Editing a helical minibinder against an excisionase-family protein

The target is an excisionase-family DNA binding domain-containing protein from Selenomonadaceae: MKIMLGKIRAENNLTQQEVADMIGISLRMYQRLECAESNGSIKIREKISDLFKISSDKLFLKVKDIRKDESSMITTNKKLYDVDEFCTQVLNNKISKSTIYAKIKTGEIKAIKIGRKPLIPAWFVEELLTSHNI

The starting design is an 87-residue minibinder: SDEDDELELILAQIIAIIAAVFKLIKKVQAKIKKLQQQLKKAGGKGGKKTKKQEKELQKLLQLLSRLRRIAARLIKRAKKIRKKLAA

Predicted complex (target, then binder):
Amino acid sequence: MKIMLGKIRAENNLTQQEVADMIGISLRMYQRLECAESNGSIKIREKISDLFKISSDKLFLKVKDIRKDESSMITTNKKLYDVDEFCTQVLNNKISKSTIYAKIKTGEIKAIKIGRKPLIPAWFVEELLTSHNI
Amino acid sequence: SDEDDELELILAQIIAIIAAVFKLIKKVQAKIKKLQQQLKKAGGKGGKKTKKQEKELQKLLQLLSRLRRIAARLIKRAKKIRKKLAA
């Protein structure tokens, strides 16, 4: 029996051993999760969910029960913005690109560099908007 | 195209994982720094507590090395996918 976790892992070219290392469990325990021989503790399920940014409910769905068109809906909602897109689409040009680059350097804006070009994940923008003193 | 749309979703997923790995690397580095400071403060006394902390430090150093290798490989794959999307 296979769950979506294994499909998501394989699509990202990660081995079972590598995911086990990232979440801090043995390879055997991880294999049991992917085969649905174990449901895992709440703590383990939370670590896996945080790793992939996909809810545990979706990751532990059986592959047989998921239609092909539903599979794309399980992936994370991750619009990636370059600095131009972030400036225009998120900030509506209220902050200059040079200011955005400076905030990336200080870590105030989370960005991931692929090559020389920084990319700003939408999930970071949502965290920023929701994590202040509400 | 449908293939380009699928590649963009895969790229977004890989980048999310890279971000999670970097976040984990930072947490492991902080734990290592804290343990190194605690061991330095103990002055090398060989109690059971100090030996347990030294074992944990070695495990964290090994984990850090593995996480860095994973991040490097994922970044390489992300660059390949971006190259395909630009073609």

The target surface to watch mixes hydrophobic residues (L14, M22, L51 and F52) with polar ones (N12, N13 and Q17), the acidic E18, D21 and D50, and the basic K53. All structures and binding effects here come from computation, not experiment.

Each candidate is made from the working design, the best one so far. At first that is the starting design, which has no reliably predicted position on the target.

1. What does R66Y/A78M do for the starting design? It ranks lower. Both edits add hydrophobic surface to the binder's second helix, but neither version docks convincingly, so contacts cannot explain the loss.

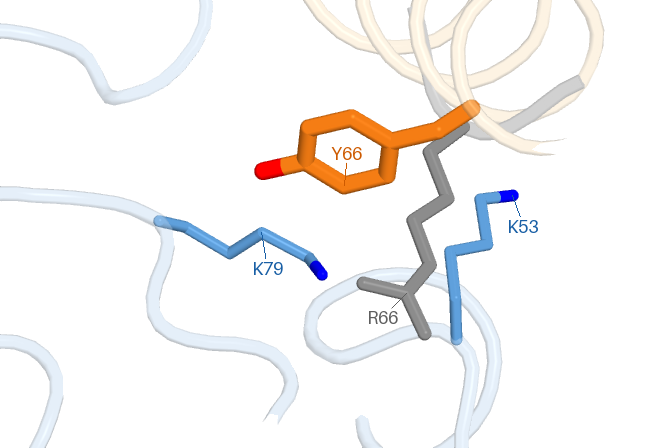
R66Y is shown with target K53 and K79, with the old side chain gray, the new one orange and target residues blue. In every panel, a dashed line is a polar contact in that particular model; some don't hold up in repeat predictions, and the text doesn't count them.

2. How does A12I/Q13N/R77M fare? Predicted binding is reduced. With two edits on the first helix and one on the second, the binder still has no dependable placement to interpret. The starting design stays.

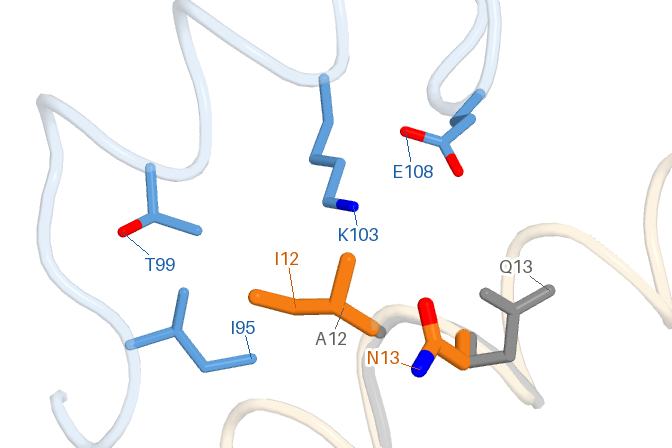
Q13N and A12I appear with target I95, T99, K103 and E108.

3. What about L24A/I70L, one edit on each helix? It brings a large predicted gain and becomes the working design. The binder now has a well-defined pose, with L70 against target E18 and M22, and A24 just grazing that methionine. The smaller alanine may make room, or leucine may fit better than the β-branched isoleucine, but neither edit can be credited alone.

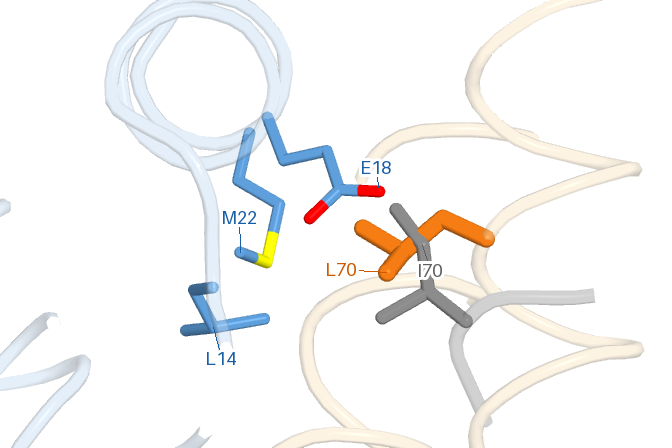
I70L is drawn with target L14, E18 and M22.

4. Does E8D/I17Y/L67I help or hurt? It ranks far lower. In the working design, binder E8 touches target I114, I17 lies against target N12, L14 and M22, and L67 meets target D21 and M22. The candidate no longer docks reliably. Tyrosine's hydroxyl or isoleucine's branching may suit this patch poorly, though the shortened acid could also contribute.

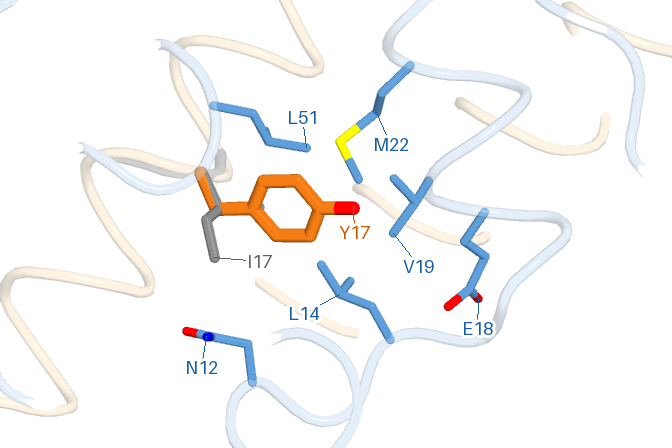
I17Y is overlaid on the earlier pose, among target N12, L14, M22 and L51.

5. What happens with A12T alone? Predicted binding is essentially unchanged. On the first helix, alanine only brushes target L80 and I114, whereas threonine, in a shifted pose, rests against target W123 and hydrogen-bonds to it. A new hydrogen bond need not bring a net benefit, and the edit is not kept.

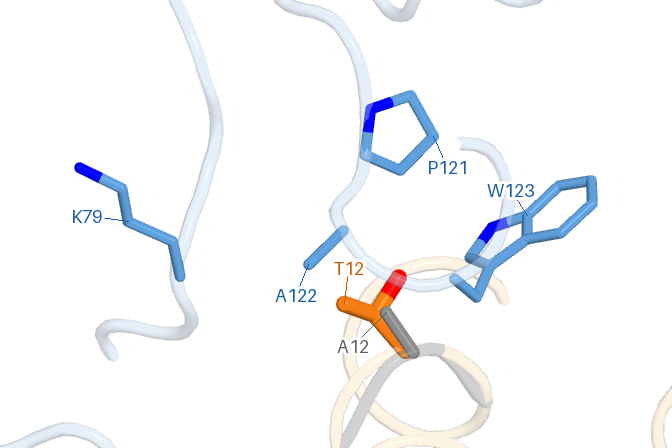
A12T is shown with target K79, P121, A122 and W123.

6. How does I17F compare? It is predicted to bind more tightly and is carried forward. Phenylalanine keeps isoleucine's contacts with target N12 and L14, and trades target M22 for L51 and F52. As the pose adjusts, binder Q13 gains a hydrogen bond to the backbone of target L51, while binder E8 and L67 leave target I114 and M22, respectively. A ring with no polar tip plausibly spans this hydrophobic patch well.

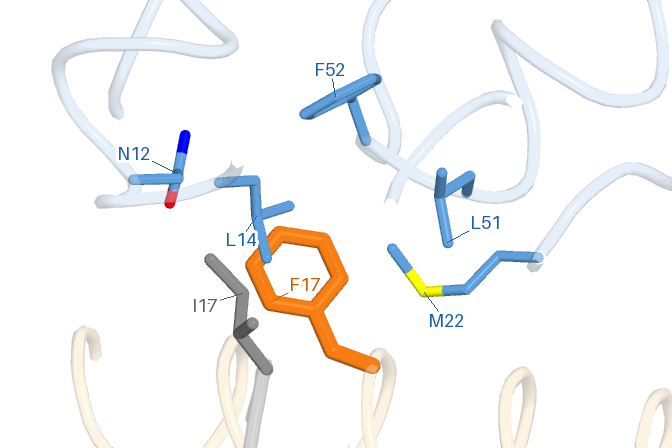
I17F sits among target N12, L14, M22, L51 and F52.

7. What comes of A16H/A20M/L63R? It ranks higher, and all three edits join the working design. Where A16 had no lasting contact, histidine hydrogen-bonds to the backbone of target D50 and L51 and leans on target K53. M20 settles against target L51, which alanine only skimmed. On the second helix, R63 keeps leucine's contact with target D21 and adds a hydrogen bond to its backbone. In the shifted pose, binder L67 regains target M22 and binder Q13 loses its backbone bond. Longer reach may help at all three positions, but their shares are unknown.

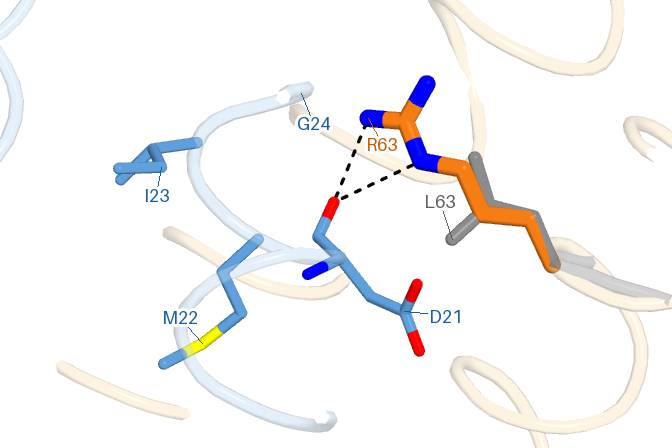
L63R appears with target D21, M22, I23 and G24.

8. Where does D2V/H16Q/L67N land? It ranks far below the working design. Q16 still touches target K53 but lacks histidine's backbone bonds. N67 stays against target D21 and loses target M22, a more natural partner for leucine. Binder position 2 has no stable contact either way, so the other two edits are the likelier causes.

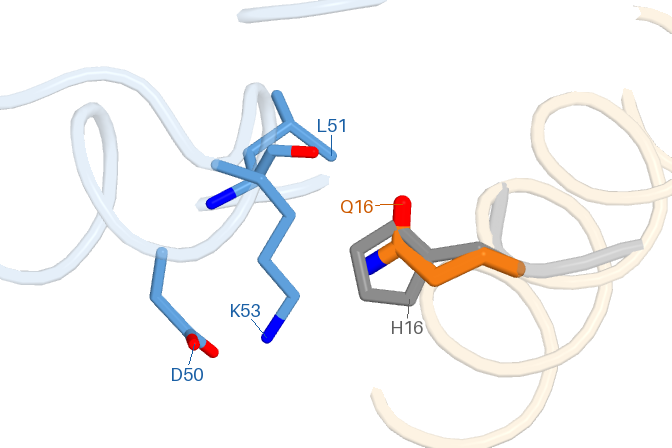
H16Q is drawn with target D50, L51 and K53.

9. Does V21A/K76Q change the ranking? It stays about level, and the edits are not adopted. Shortening V21 on the first helix leaves only a light touch on target M22, while binder position 76 makes no lasting contact before or after. Valine's extra packing appears dispensable here.

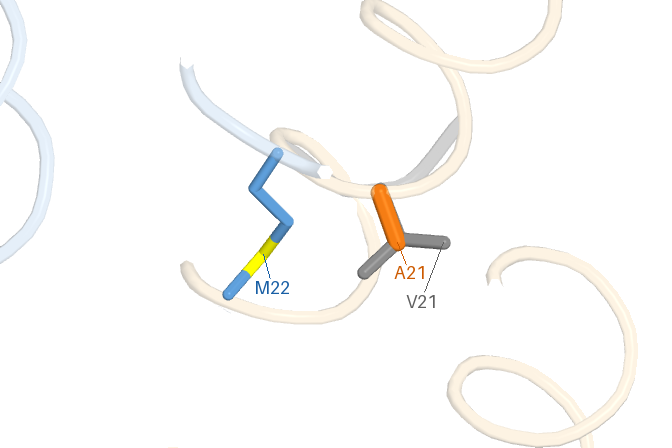
V21A is shown beside target M22.

10. What is the effect of R66D/R77M? The result is a large predicted loss. Binder R66 lies against target Q17 and forms a salt bridge with target D21, and aspartate does neither. M77 also gives up arginine's faint contact with target N12 and N13. Reversing a charge that faces an acidic surface is the likely problem, though it is not tested alone.

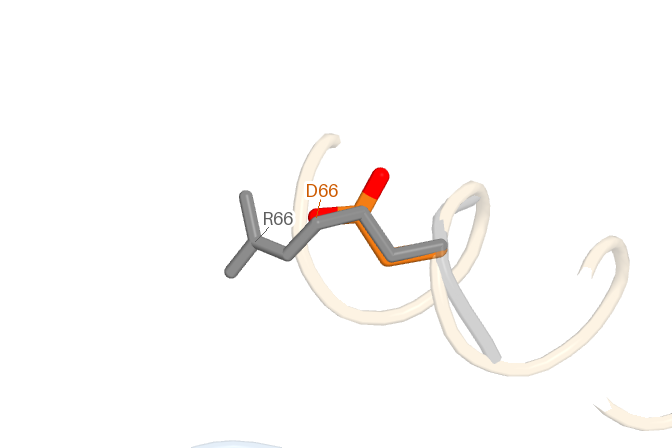
R66D is shown with no target residue close enough to draw.

11. How about D5P/L70Y? It is predicted to bind more weakly. Y70 keeps leucine's contact with target E18 and hydrogen-bonds to target D21, but leaves target M22, which may be a poor exchange. Binder position 5 has no steady contact, although proline could alter the start of the first helix.

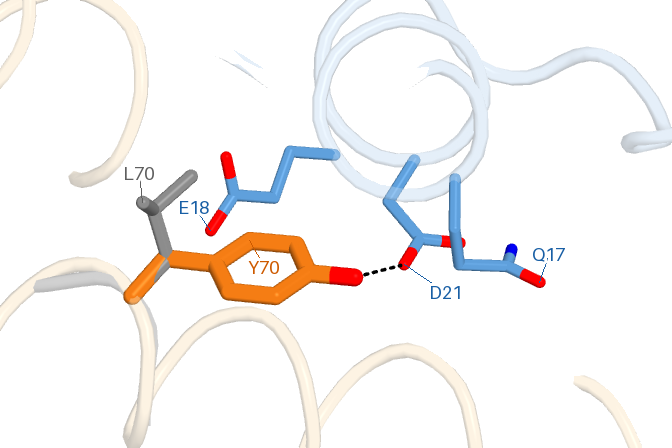
L70Y appears with target Q17, E18 and D21.

12. What does D2W/R63H do? Predicted binding holds roughly steady, so the working design stays. W2 finds no lasting partner, and H63 reproduces arginine's packing and backbone hydrogen bond at target D21. Binder L67 slips off target M22 without an evident net cost. This suggests that position 63 can do its job without arginine's full positive charge.

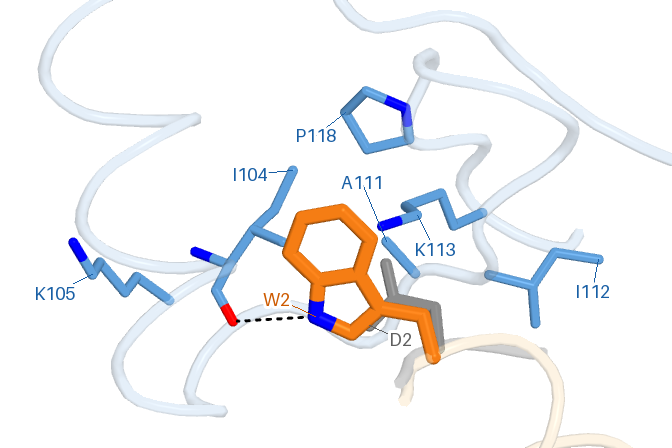
D2W is drawn with target residues including I104, K105, I112 and K113.

13. How does E6D/H16F/R66I rank? It falls far lower. F16 rests on target L51 and K53, but its ring cannot make histidine's hydrogen bonds. I66 retains target Q17 while losing the salt bridge to target D21, and binder position 6 stays out of steady contact. The missing polar interactions probably outweigh the added packing, which includes binder L70 reaching target L14.

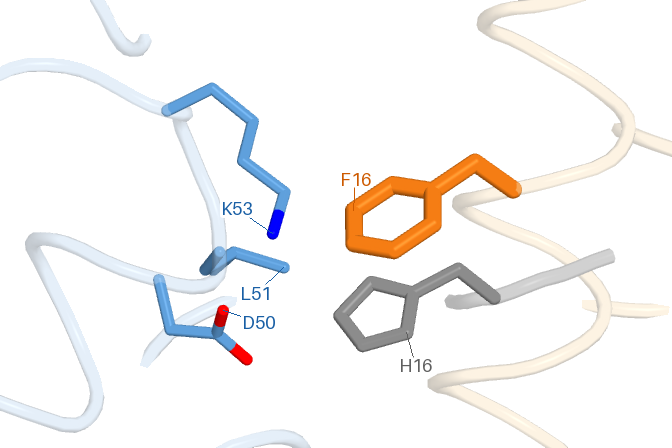
H16F is shown with target D50, L51 and K53.

14. What follows from M20S/R66N/L70I? Predicted binding is reduced. S20 hardly reaches target L51, and N66 replaces the salt bridge to target D21 with a neutral hydrogen bond. I70 keeps leucine's partners, while target M22 gains binder F17 and loses binder A24. The shorter side chain at 20 and lost charge at 66 are plausible causes, but the edits cannot be separated.

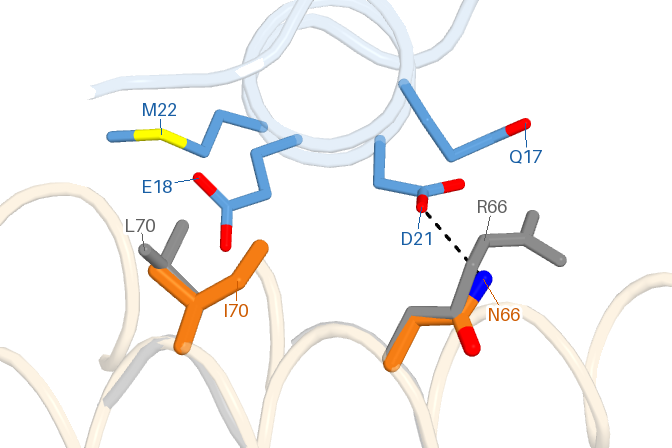
L70I and R66N appear with target Q17, E18, D21 and M22.

15. What about F17G/L70K? It brings a large predicted loss, and the binder's placement becomes uncertain. Glycine removes the ring that covered target N12, L14, L51 and F52, and can destabilize a helix. Lysine puts a charge where leucine met target E18 and M22. Either edit could undermine the hydrophobic part of the interface.

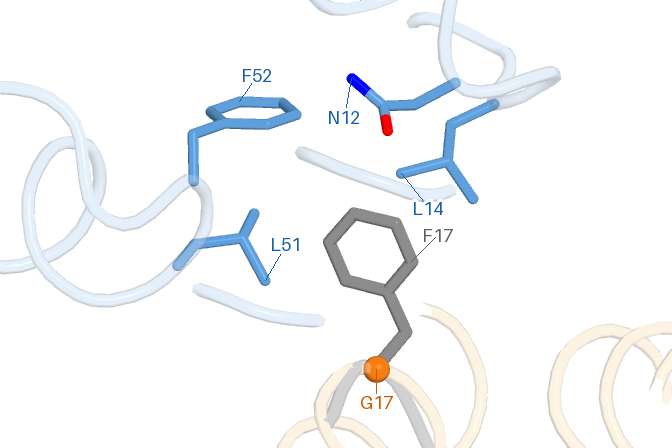
F17G is overlaid on the earlier pose, with target N12, L14, L51 and F52.

16. How does L70Y fare by itself? It is predicted to bind far more weakly. Tyrosine again exchanges target M22 for packing and a hydrogen bond at target D21, and in the shifted pose binder R73 loses its bond to the backbone of target N13. The bulky ring seems a poor fit for leucine's space. Why the loss is milder alongside D5P is unclear.

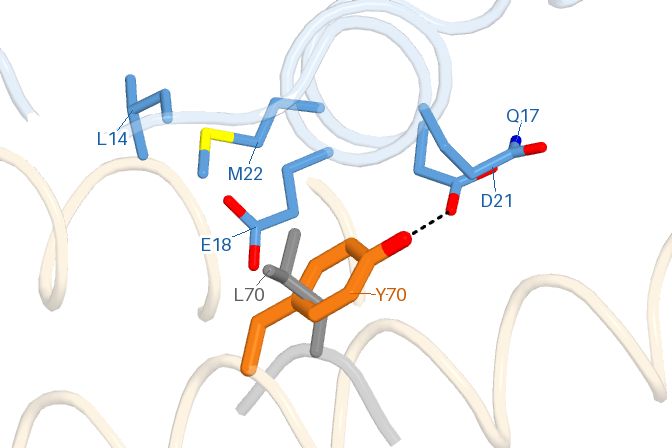
L70Y is drawn with target L14, Q17, E18, D21 and M22.

The best design overall is candidate 7, which carries A16H/F17 on its first helix as part of the full set A16H/I17F/A20M/L24A/L63R/I70L, ranks far above the start and has a confidently predicted interface: SDEDDELELILAQIIHFIAMVFKAIKKVQAKIKKLQQQLKKAGGKGGKKTKKQEKELQKLLQRLSRLRRLAARLIKRAKKIRKKLAA

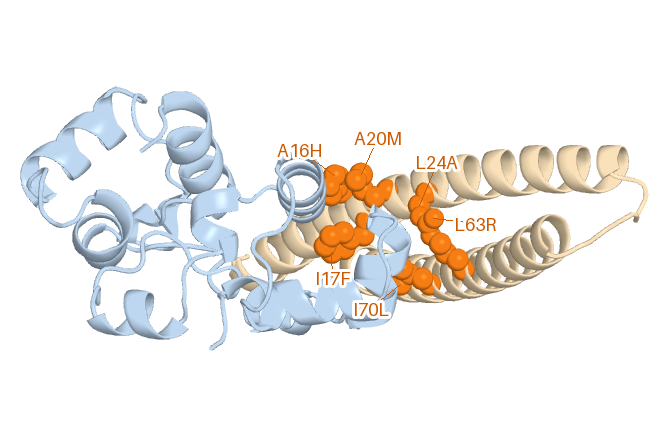
The whole complex shows the target in pale blue and the binder in pale orange, with side chains that differ from the start as orange spheres.

The predictions favor a binder that covers the target's hydrophobic patch from both helices. Phenylalanine suits binder position 17, spanning target L14, L51 and F52, and leucine suits position 70, against target E18 and M22. Binder M20 adds packing on target L51, and binder A24 and L67 meet target M22, though the evidence for these three comes from combined edits. Position 21 tolerates valine or alanine.

Around that patch, the predictions favor polar partners: histidine at binder position 16 for the backbone of target D50 and L51, arginine or histidine at 63 for the backbone of target D21, and arginine at 66 for its acidic side chain. Binder Q13 hydrogen-bonds to target N12, and binder R73 engages target N13 and E18. The clearest thing to avoid is tyrosine at 70. Combined edits also argue against removing the ring at 17, the backbone bonds at 16 or the positive charge at 66.